Nanobody edits against an eL8-family protein

The target was a ribosomal protein eL8/eL30/eS12/Gadd45 domain-containing protein from Tubulinosematidae, possibly one domain of it. The site spanned its N-terminal segment, an exposed strand edge and a C-terminal helix.

Target sequence: MSEEQSSLNLALSQVFSVAKGHNQLVVGFRQVASILQREKPKFVCIAKDMESQANSILLALCKKSEIPVIYIETRKELASLAGKGGKIGVIALKDFVFATTGRSFISNLLKDMTLSNQ

Starting nanobody (VHH): QVQLVESGGGLVQAGGSLRLSCAASGFTSRILFAAWYRQAPGKEREWVAAIRLRNGTTRYADSVKGRFTISRDNAKNTVYLQMNSLKPEDTAVYYCNVIVRKNPWTLSLYWGQGTQVTVSA

Predicted structure:
């Protein structure tokens, strides 16, 4: 019936929608930087056109806590994935909440980069 | 840096075939996942096909299933879209999209600039 999830954008849109409905989606530089110091979100999406100093700070925080980062081309695209207009520079997913095809897709990508954590 | 170069588009009659190529340069970065999208005038960009490079698993949109085949050539760091039995409604700009492992904890999404496919009746 439904197609298996097979596109990063569709997968992100699905998991962001579920996470947003359960308070597991964190949006914006200040809020994401704060939770990276206290929690271990499942991954962080950063827009490539985000201001370079903010990007450097977020990347350093993610590297320190070994949090996967997924770069998306633009802030407009990232906002659209979250079901919003405007521009969003960074989103953190705290928890997938449900087993979804989007969750499976992203989890497989994160496994494929697998974990040269040291 | 990764740079995507798409080729293989053009004008073809309905029922014909085209093979699109998406060559990635910057061989120090590993592609984990590749996809083709298309956008017709006045329409939103839509997903067409995808391949997971680790295991070669492929997926297709219903509109192209059985007609299009996505494949890869790891030696050339290139992804292909074989398009058979083309229809006028396949007319669009086709975009390559890849997910690259930049380092052990960073993935990055890249879009090609697109190649025009026009299918005449």
């Amino acid at each position: 019936m439904s197609e298996e999830q097979s596109s990063l954008n569709l997968a992100l849109s699905q998991v962001f929608s579920v996470a947003k409905g359960h308070n597991q989606l964190v949006v914006g530089f200040r809020q994401v930087a704060s939770i990276l110091q206290r929690e271990k979100p499942k991954f962080v999406c950063i827009a490539k056109d985000m201001e370079s100093q903010a990007n450097s700070i977020l990347l350093a925080l993610c590297k320190k806590s070994e949090i996967p980062v997924i770069y998306i081309e633009t802030r407009k695209e990232l906002a659209s994935l979250a079901g919003k207009g405007g521009k969003i520079g960074v989103i953190a997913l705290k928890d997938f909440v449900f087993a979804t095809t989007g969750r499976s897709f992203i989890s497989n990508l994160l496994k494929d980069m697998t974990l040269s954590n040291q | 840096q990764v740079q995507l170069v798409e080729s293989g588009g053009g004008l073809v009659q309905a029922g014909g075939s085209l093979r699109l190529s998406c060559a990635a340069s910057g061989f120090t970065s590993r592609i984990l996942f590749a996809a083709w999208y298309r956008q017709a005038p006045g329409k939103e960009r839509e997903w067409v096909a995808a391949i997971r490079l680790r295991n070669g698993t492929t997926r297709y949109a219903d509109s192209v299933k059985g007609r299009f085949t996505i494949s890869r050539d790891n030696a050339k760091n290139t992804v292909y879209l074989q398009m058979n039995s083309l229809k006028p409604e396949d007319t669009a700009v086709y975009y390559c999209n890849v997910i690259v492992r930049k380092n052990p904890w960073t993935l990055s999404l890249y879009w090609g600039q697109g190649t025009q496919v026009t299918v005449s009746a």

Structures and binding outcomes alike were computed, never measured. Numbering is sequential along each chain, without an antibody scheme.

Initially, the binder's CDR3 loop paired with the target's strand at Val69 and Tyr71, while CDR1 and CDR2 met the helix around target Phe105 and Asp112. Each candidate was made from, and compared with, the best design so far, the incumbent. All edits were to the binder.

The CDR3 edit p.Asn103Glu was predicted to be beneficial and gave a new incumbent. Asparagine had grazed target Met113, and glutamate made no stable contact. Binder Arg54 and Ile99 gained packing while hydrogen bonds were lost elsewhere, leaving the improvement unexplained.

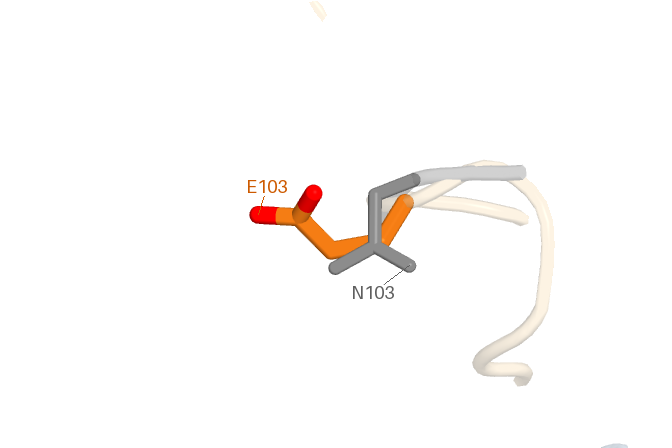
The p.Asn103Glu site, old side chain gray and new orange, with no target residue (blue in other close-ups) near enough to draw. In every panel, a dashed line is a polar contact in that particular model; a bond that most other predictions lack is treated as absent in the text.

In CDR1, p.Leu32Met was predicted to be deleterious. Methionine lay against target Asp112 and Met113 just as leucine had, so its greater flexibility may have been a cost without a packing reward.

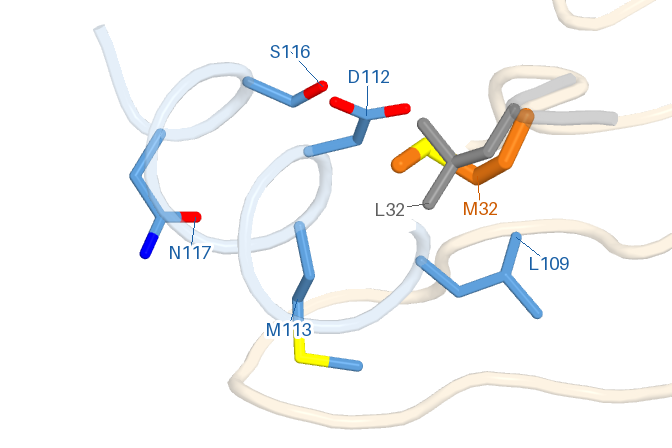
The p.Leu32Met edit beside target Leu109, Asp112 and Met113.

The CDR1 pair p.Leu32Val/p.Phe33Asn was predicted to be strongly deleterious. Valine lost leucine's packing against target Asp112 and Met113. Asparagine only brushed target Phe105, where the ring had covered that residue and Ser6. Either loss of nonpolar surface could have mattered.

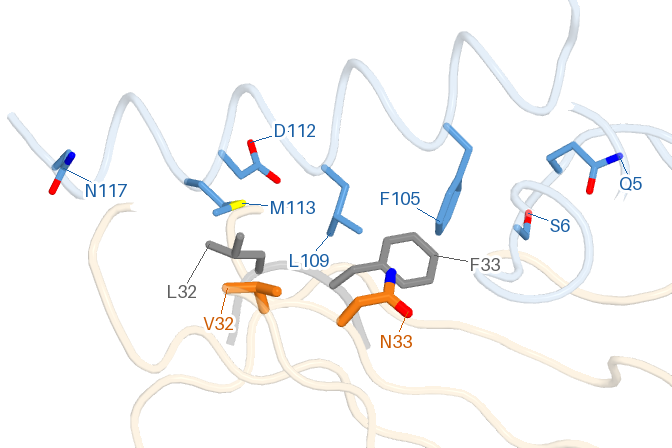
The p.Leu32Val/p.Phe33Asn edits near target Ser6, Phe105 and Asp112.

For p.Arg54Asp/p.Leu109Ile/p.Tyr110Arg, the prediction was strongly deleterious, and the binder could not be placed reliably. In CDR2, Arg54 had formed a salt bridge with target Asp112, which aspartate might repel. The CDR3 edits, near target Leu8 and Lys48, could also have contributed.

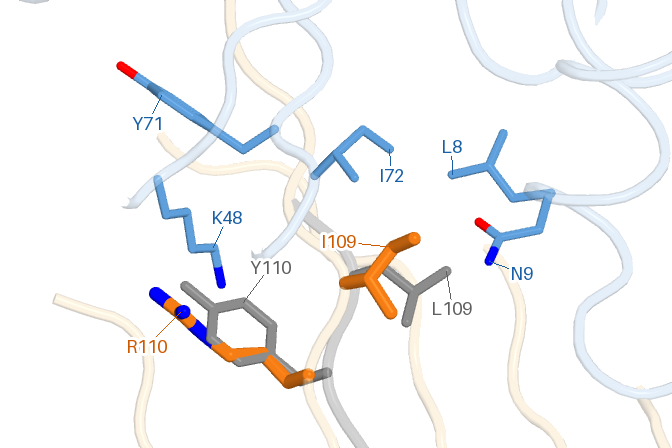
The p.Leu109Ile/p.Tyr110Arg edits near target Leu8, Lys48 and Tyr71.

Candidate p.Phe33His/p.Arg54Ser/p.Ile99Val was predicted to be neutral. Histidine kept a ring against target Phe105, and serine replaced the salt bridge to target Asp112 with a hydrogen bond. Valine, in CDR3, lost target Phe105 but retained Leu8 and Leu109. Keeping most partners may explain the tolerance.

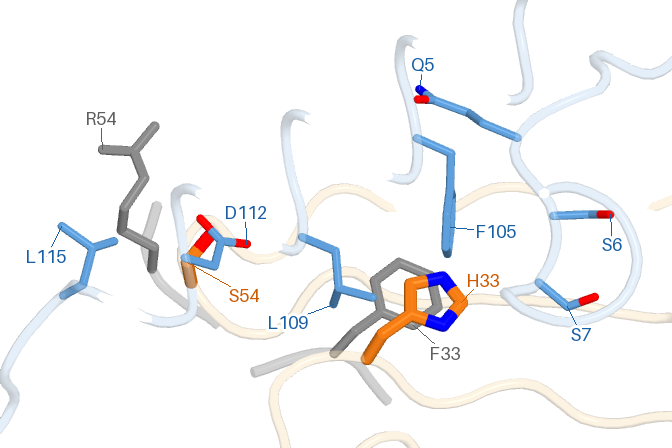
The p.Phe33His/p.Arg54Ser edits with target Phe105 and Asp112.

A deleterious effect was predicted for p.Leu32Val/p.Arg54Phe. Valine made only glancing contact, while phenylalanine spread along the target helix from Phe105 to Asp112. The pose shifted and binder Arg52 lost its salt bridge, leaving target Asp112 without either arginine's charge pairing.

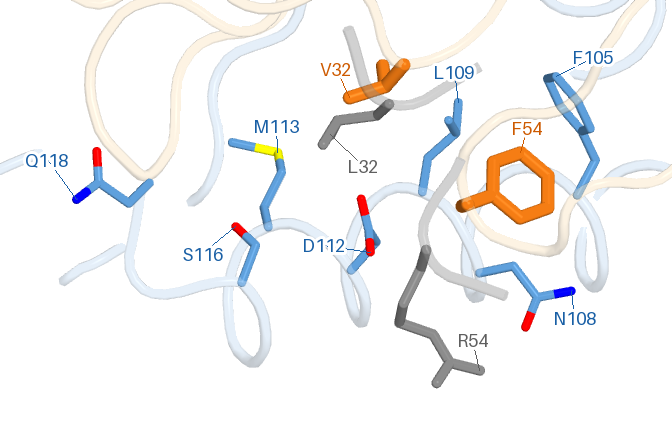
The p.Leu32Val/p.Arg54Phe edits along target Phe105, Asn108 and Asp112.

In CDR3, p.Ile99Val/p.Thr106Val was predicted to be neutral. Binder Val99 again fell short of target Phe105. Binder Val106, shaped much like threonine, preserved the packing against target Val69 and Tyr71, suggesting that the hydroxyl was dispensable.

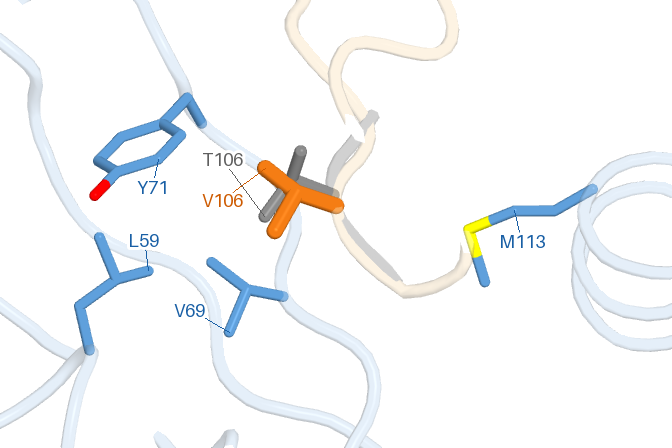
The p.Thr106Val edit beside target Val69 and Tyr71.

The combination p.Ile31Pro/p.Leu107Tyr was predicted to be strongly deleterious and yielded no trustworthy pose. Binder Leu107 had paired with the strand and nestled against target Ile70 and Met113, where tyrosine may have been too bulky. Binder Ile31 had no lasting contact, but proline could have distorted CDR1.

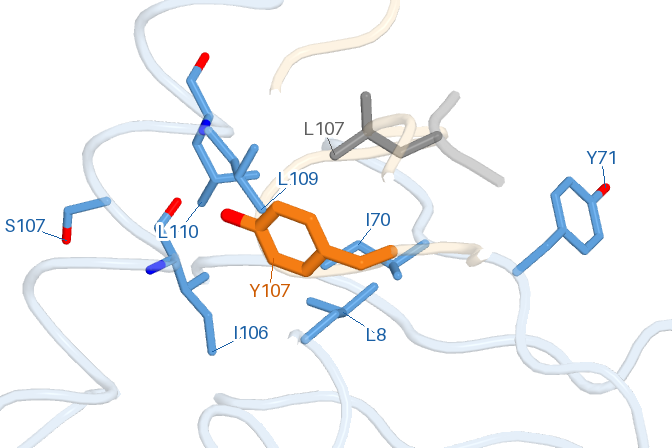
The p.Leu107Tyr edit, overlaid on the earlier pose, near target Leu8, Ile70 and Leu109.

With p.Arg52Lys/p.Arg59Met/p.Ile99Pro, the predicted effect was strongly deleterious and the placement uncertain. Binder Arg52 had engaged target Asn108 and Asp112, whereas binder Arg59 had lacked a steady partner. Proline replaced an isoleucine resting on target Leu8, Phe105 and Leu109, and may have disrupted the base of CDR3. No single cause was isolated.

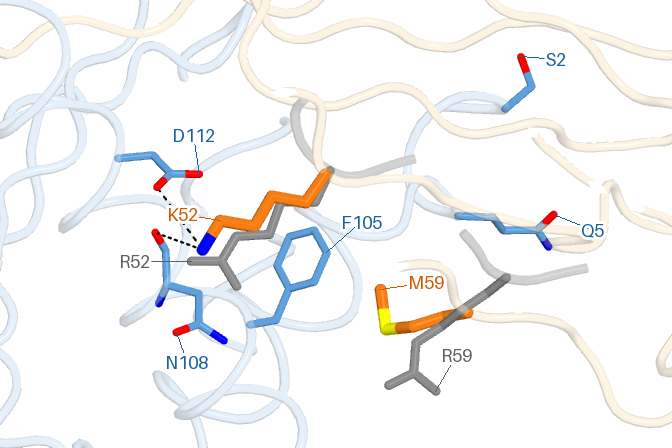
The p.Arg52Lys/p.Arg59Met edits near target Gln5, Asn108 and Asp112.

Candidate p.Arg54Tyr/p.Pro104Arg was predicted to be deleterious. Tyrosine kept the packing against target Asp112 and Leu115 without the salt bridge, and binder Arg104, like proline before it, only skimmed the target. The pose shifted and binder Leu32 left target Asp112, perhaps reflecting the rigid ring or a looser CDR3.

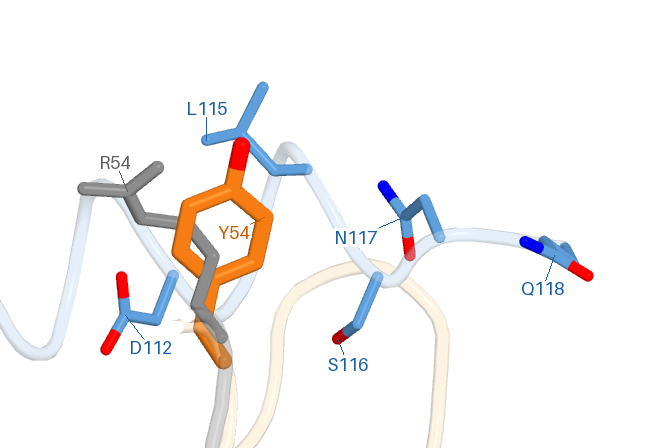
The p.Arg54Tyr edit beside target Asp112 and Leu115.

The prediction for p.Ala35Ser/p.Arg52Ser was strongly deleterious. Binder Ser35 gained just a faint touch on target Ser6, while binder Ser52 lost both the packing on target Asn108 and the salt bridge to Asp112. Losing arginine's reach and charge seemed the likelier cause.

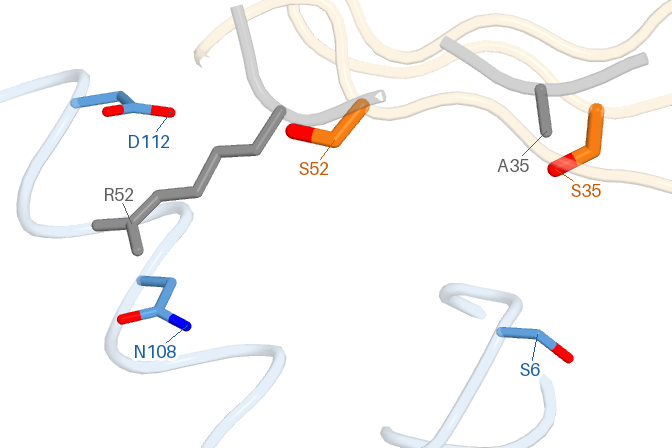
The p.Ala35Ser/p.Arg52Ser edits with target Ser6, Asn108 and Asp112.

Together, p.Arg54Ser/p.Leu107Ala were predicted to be beneficial, and both entered the incumbent. Serine hydrogen-bonded to target Asp112. Alanine gave up target Ile70 but kept Met113 and the backbone pairing. Binder Leu32 and Phe33 gained packing on the helix, so the smaller side chains may have let CDR1 settle closer.

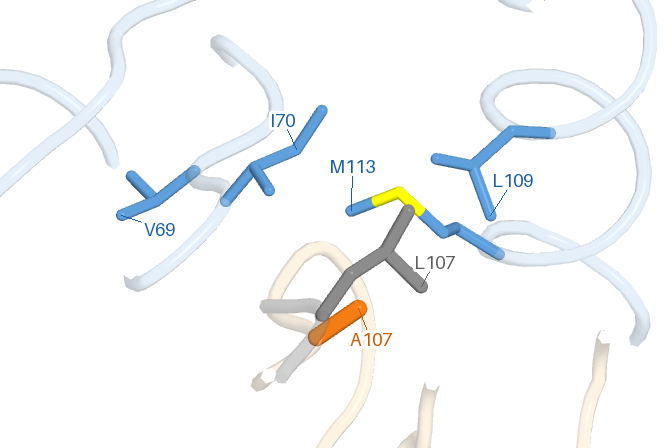
The p.Leu107Ala edit among target Val69, Ile70 and Met113.

A neutral result was predicted for p.Asn97Ser/p.Pro104Ser/p.Trp105Tyr, all in CDR3. Binder positions 97 and 104 had marginal contact at most, before or after. Tyrosine reproduced tryptophan's packing on target Glu66, Pro68 and Thr114 and its backbone bond to Val69.

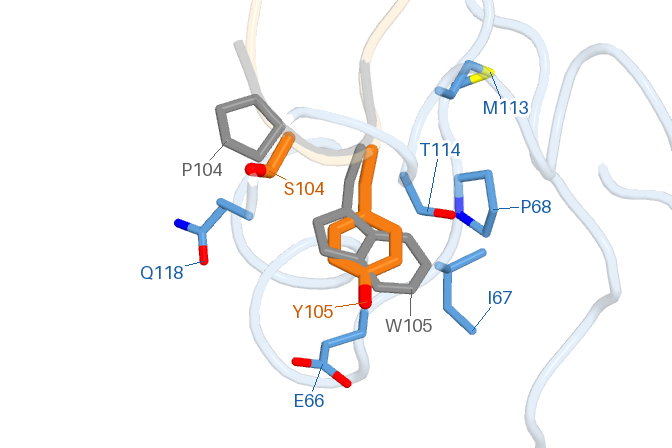
The p.Pro104Ser/p.Trp105Tyr edits near target Glu66, Pro68 and Thr114.

Candidate p.Phe33Tyr/p.Ile99Leu was predicted to be beneficial and became the incumbent. Tyrosine left target Asn108, kept Phe105 and Leu109, and reached Ser7 and Leu8, hydrogen-bonding to the latter's backbone. Binder Leu99 retained only target Leu8. A hydroxyl-bearing ring linking the helix to the N-terminal segment plausibly helped, though the edits were not separated.

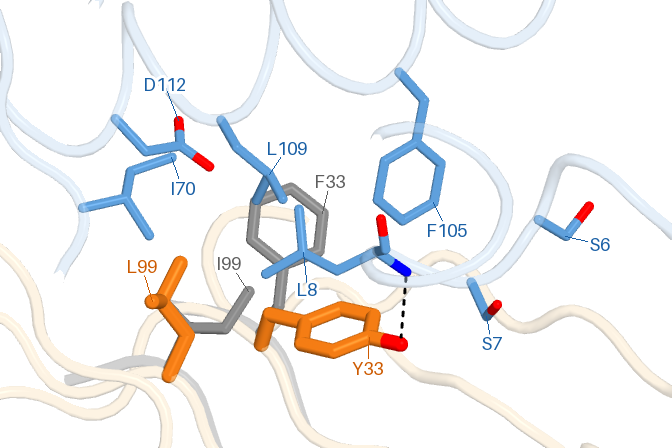
The p.Phe33Tyr/p.Ile99Leu edits among target Ser7, Leu8, Phe105 and Leu109.

The CDR3 set p.Trp105Gly/p.Thr106Val/p.Leu109Gly was predicted to be neutral. The glycines shed packing on target Glu66, Pro68, Thr114, Leu8 and Ile72 but kept their backbone hydrogen bonds, and valine stayed on target Tyr71. This stretch appeared to rely mostly on its main chain.

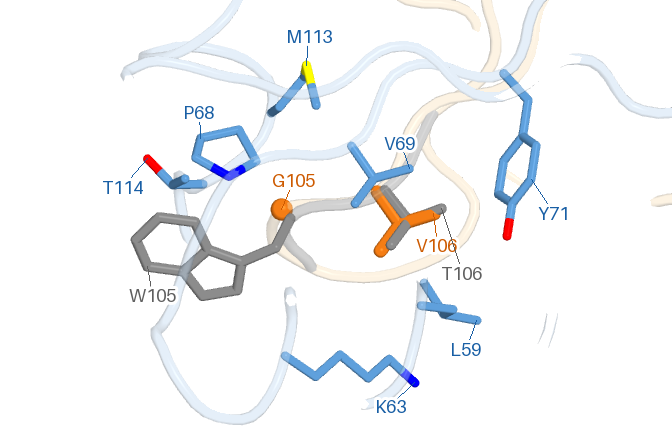
The p.Trp105Gly/p.Thr106Val edits beside target Pro68, Val69 and Tyr71.

On its own, p.Leu32Asp was predicted to be deleterious. Leucine's packing on target Asp112 and Met113 gave way to faint contacts with the helix. A carboxylate probably suited neither the acidic neighbor nor the nonpolar surface.

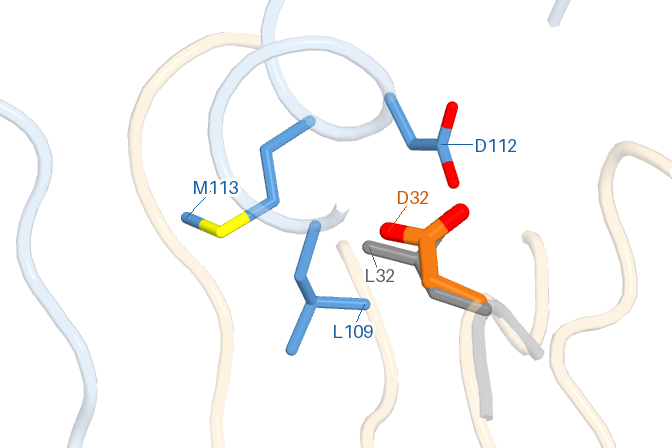
The p.Leu32Asp edit near target Leu109, Asp112 and Met113.

The single edit p.Tyr33Gln was predicted to be strongly deleterious. Glutamine held target Phe105 but lost Ser7, Leu8 and Leu109, along with the backbone hydrogen bond. A flexible polar side chain apparently could not replace the ring's broad face.

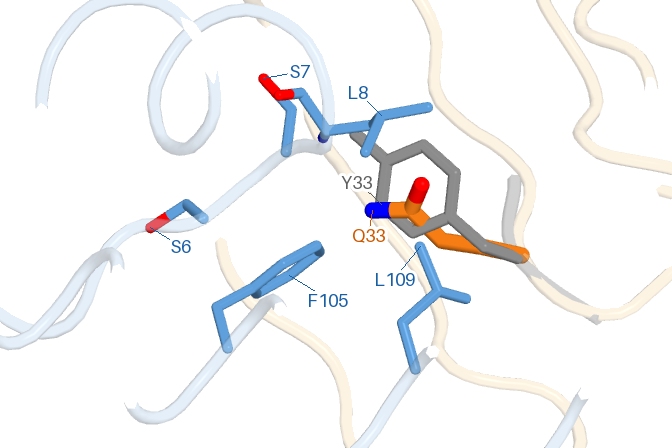
The p.Tyr33Gln edit with target Ser7, Leu8 and Phe105.

For p.Leu32Val/p.Lys102Leu/p.Trp105Gly, the prediction was beneficial, and all were carried forward. Valine kept target Asp112 but lost Met113. Leucine grazed target Tyr71, where lysine had made no steady contact, and glycine kept the backbone bonds without tryptophan's packing. Binder Arg59 gained a salt bridge to target Glu4, and binder Ser108 a hydrogen bond to target Lys48. The contacts did not reveal which edit helped.

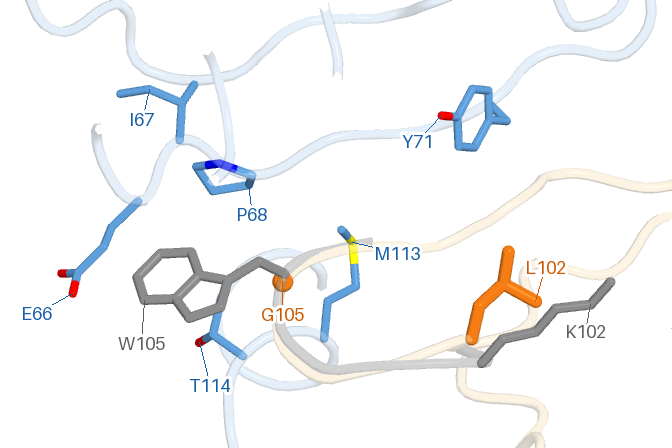
The p.Lys102Leu/p.Trp105Gly edits near target Pro68, Tyr71 and Met113.

Candidate p.Tyr33Gly/p.Leu102Ile was predicted to be strongly deleterious. Glycine lost every contact tyrosine had made, whereas isoleucine gave up only a slight touch on target Tyr71. Given the glutamine result, the missing ring was the probable cause.

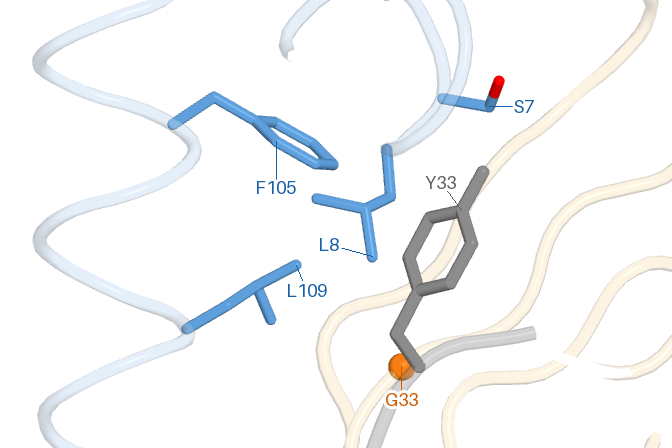
The p.Tyr33Gly edit facing target Ser7, Leu8, Phe105 and Leu109.

The best design carried p.Leu32Val/p.Phe33Tyr/p.Arg54Ser/p.Ile99Leu/p.Lys102Leu/p.Asn103Glu/p.Trp105Gly/p.Leu107Ala. It was predicted to be far better than the start, with a confidently modelled interface in which binder Glu103 formed a salt bridge with target Lys63.

Final sequence: QVQLVESGGGLVQAGGSLRLSCAASGFTSRIVYAAWYRQAPGKEREWVAAIRLSNGTTRYADSVKGRFTISRDNAKNTVYLQMNSLKPEDTAVYYCNVLVRLEPGTASLYWGQGTQVTVSA

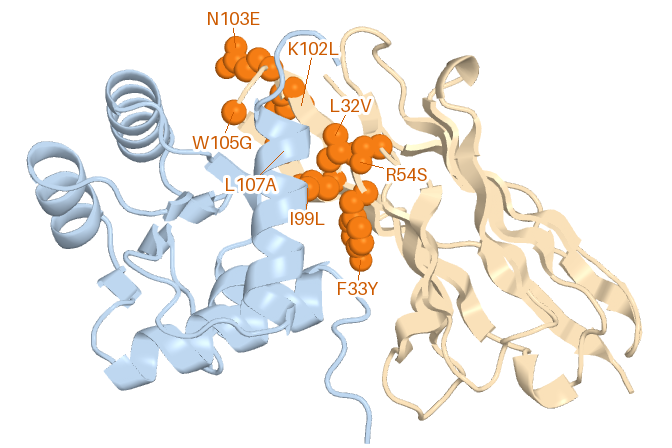
The whole final complex, target pale blue and binder pale orange, with side chains that differ from the start as orange spheres.

The predictions favored an aromatic residue at binder position 33, with tyrosine bridging target Leu8 and Phe105, and an aliphatic residue at 99 against target Leu8. Around target Asp112, they favored binder Arg52, serine or arginine at 54, and leucine at 32, where valine's record was mixed. Along target Val69 and Tyr71, they favored backbone pairing by binder positions 105, 107 and 109, where small side chains could suffice. Binder framework residues Tyr37, Trp47 and Trp111 added contacts but were never varied.

The predictions argued against removing the ring at binder position 33 or placing methionine or aspartate at 32. Less certainly, because the edits came in combinations, they disfavored replacing Arg52, acidic or aromatic residues at 54, tyrosine at 107, and proline at 31 or 99.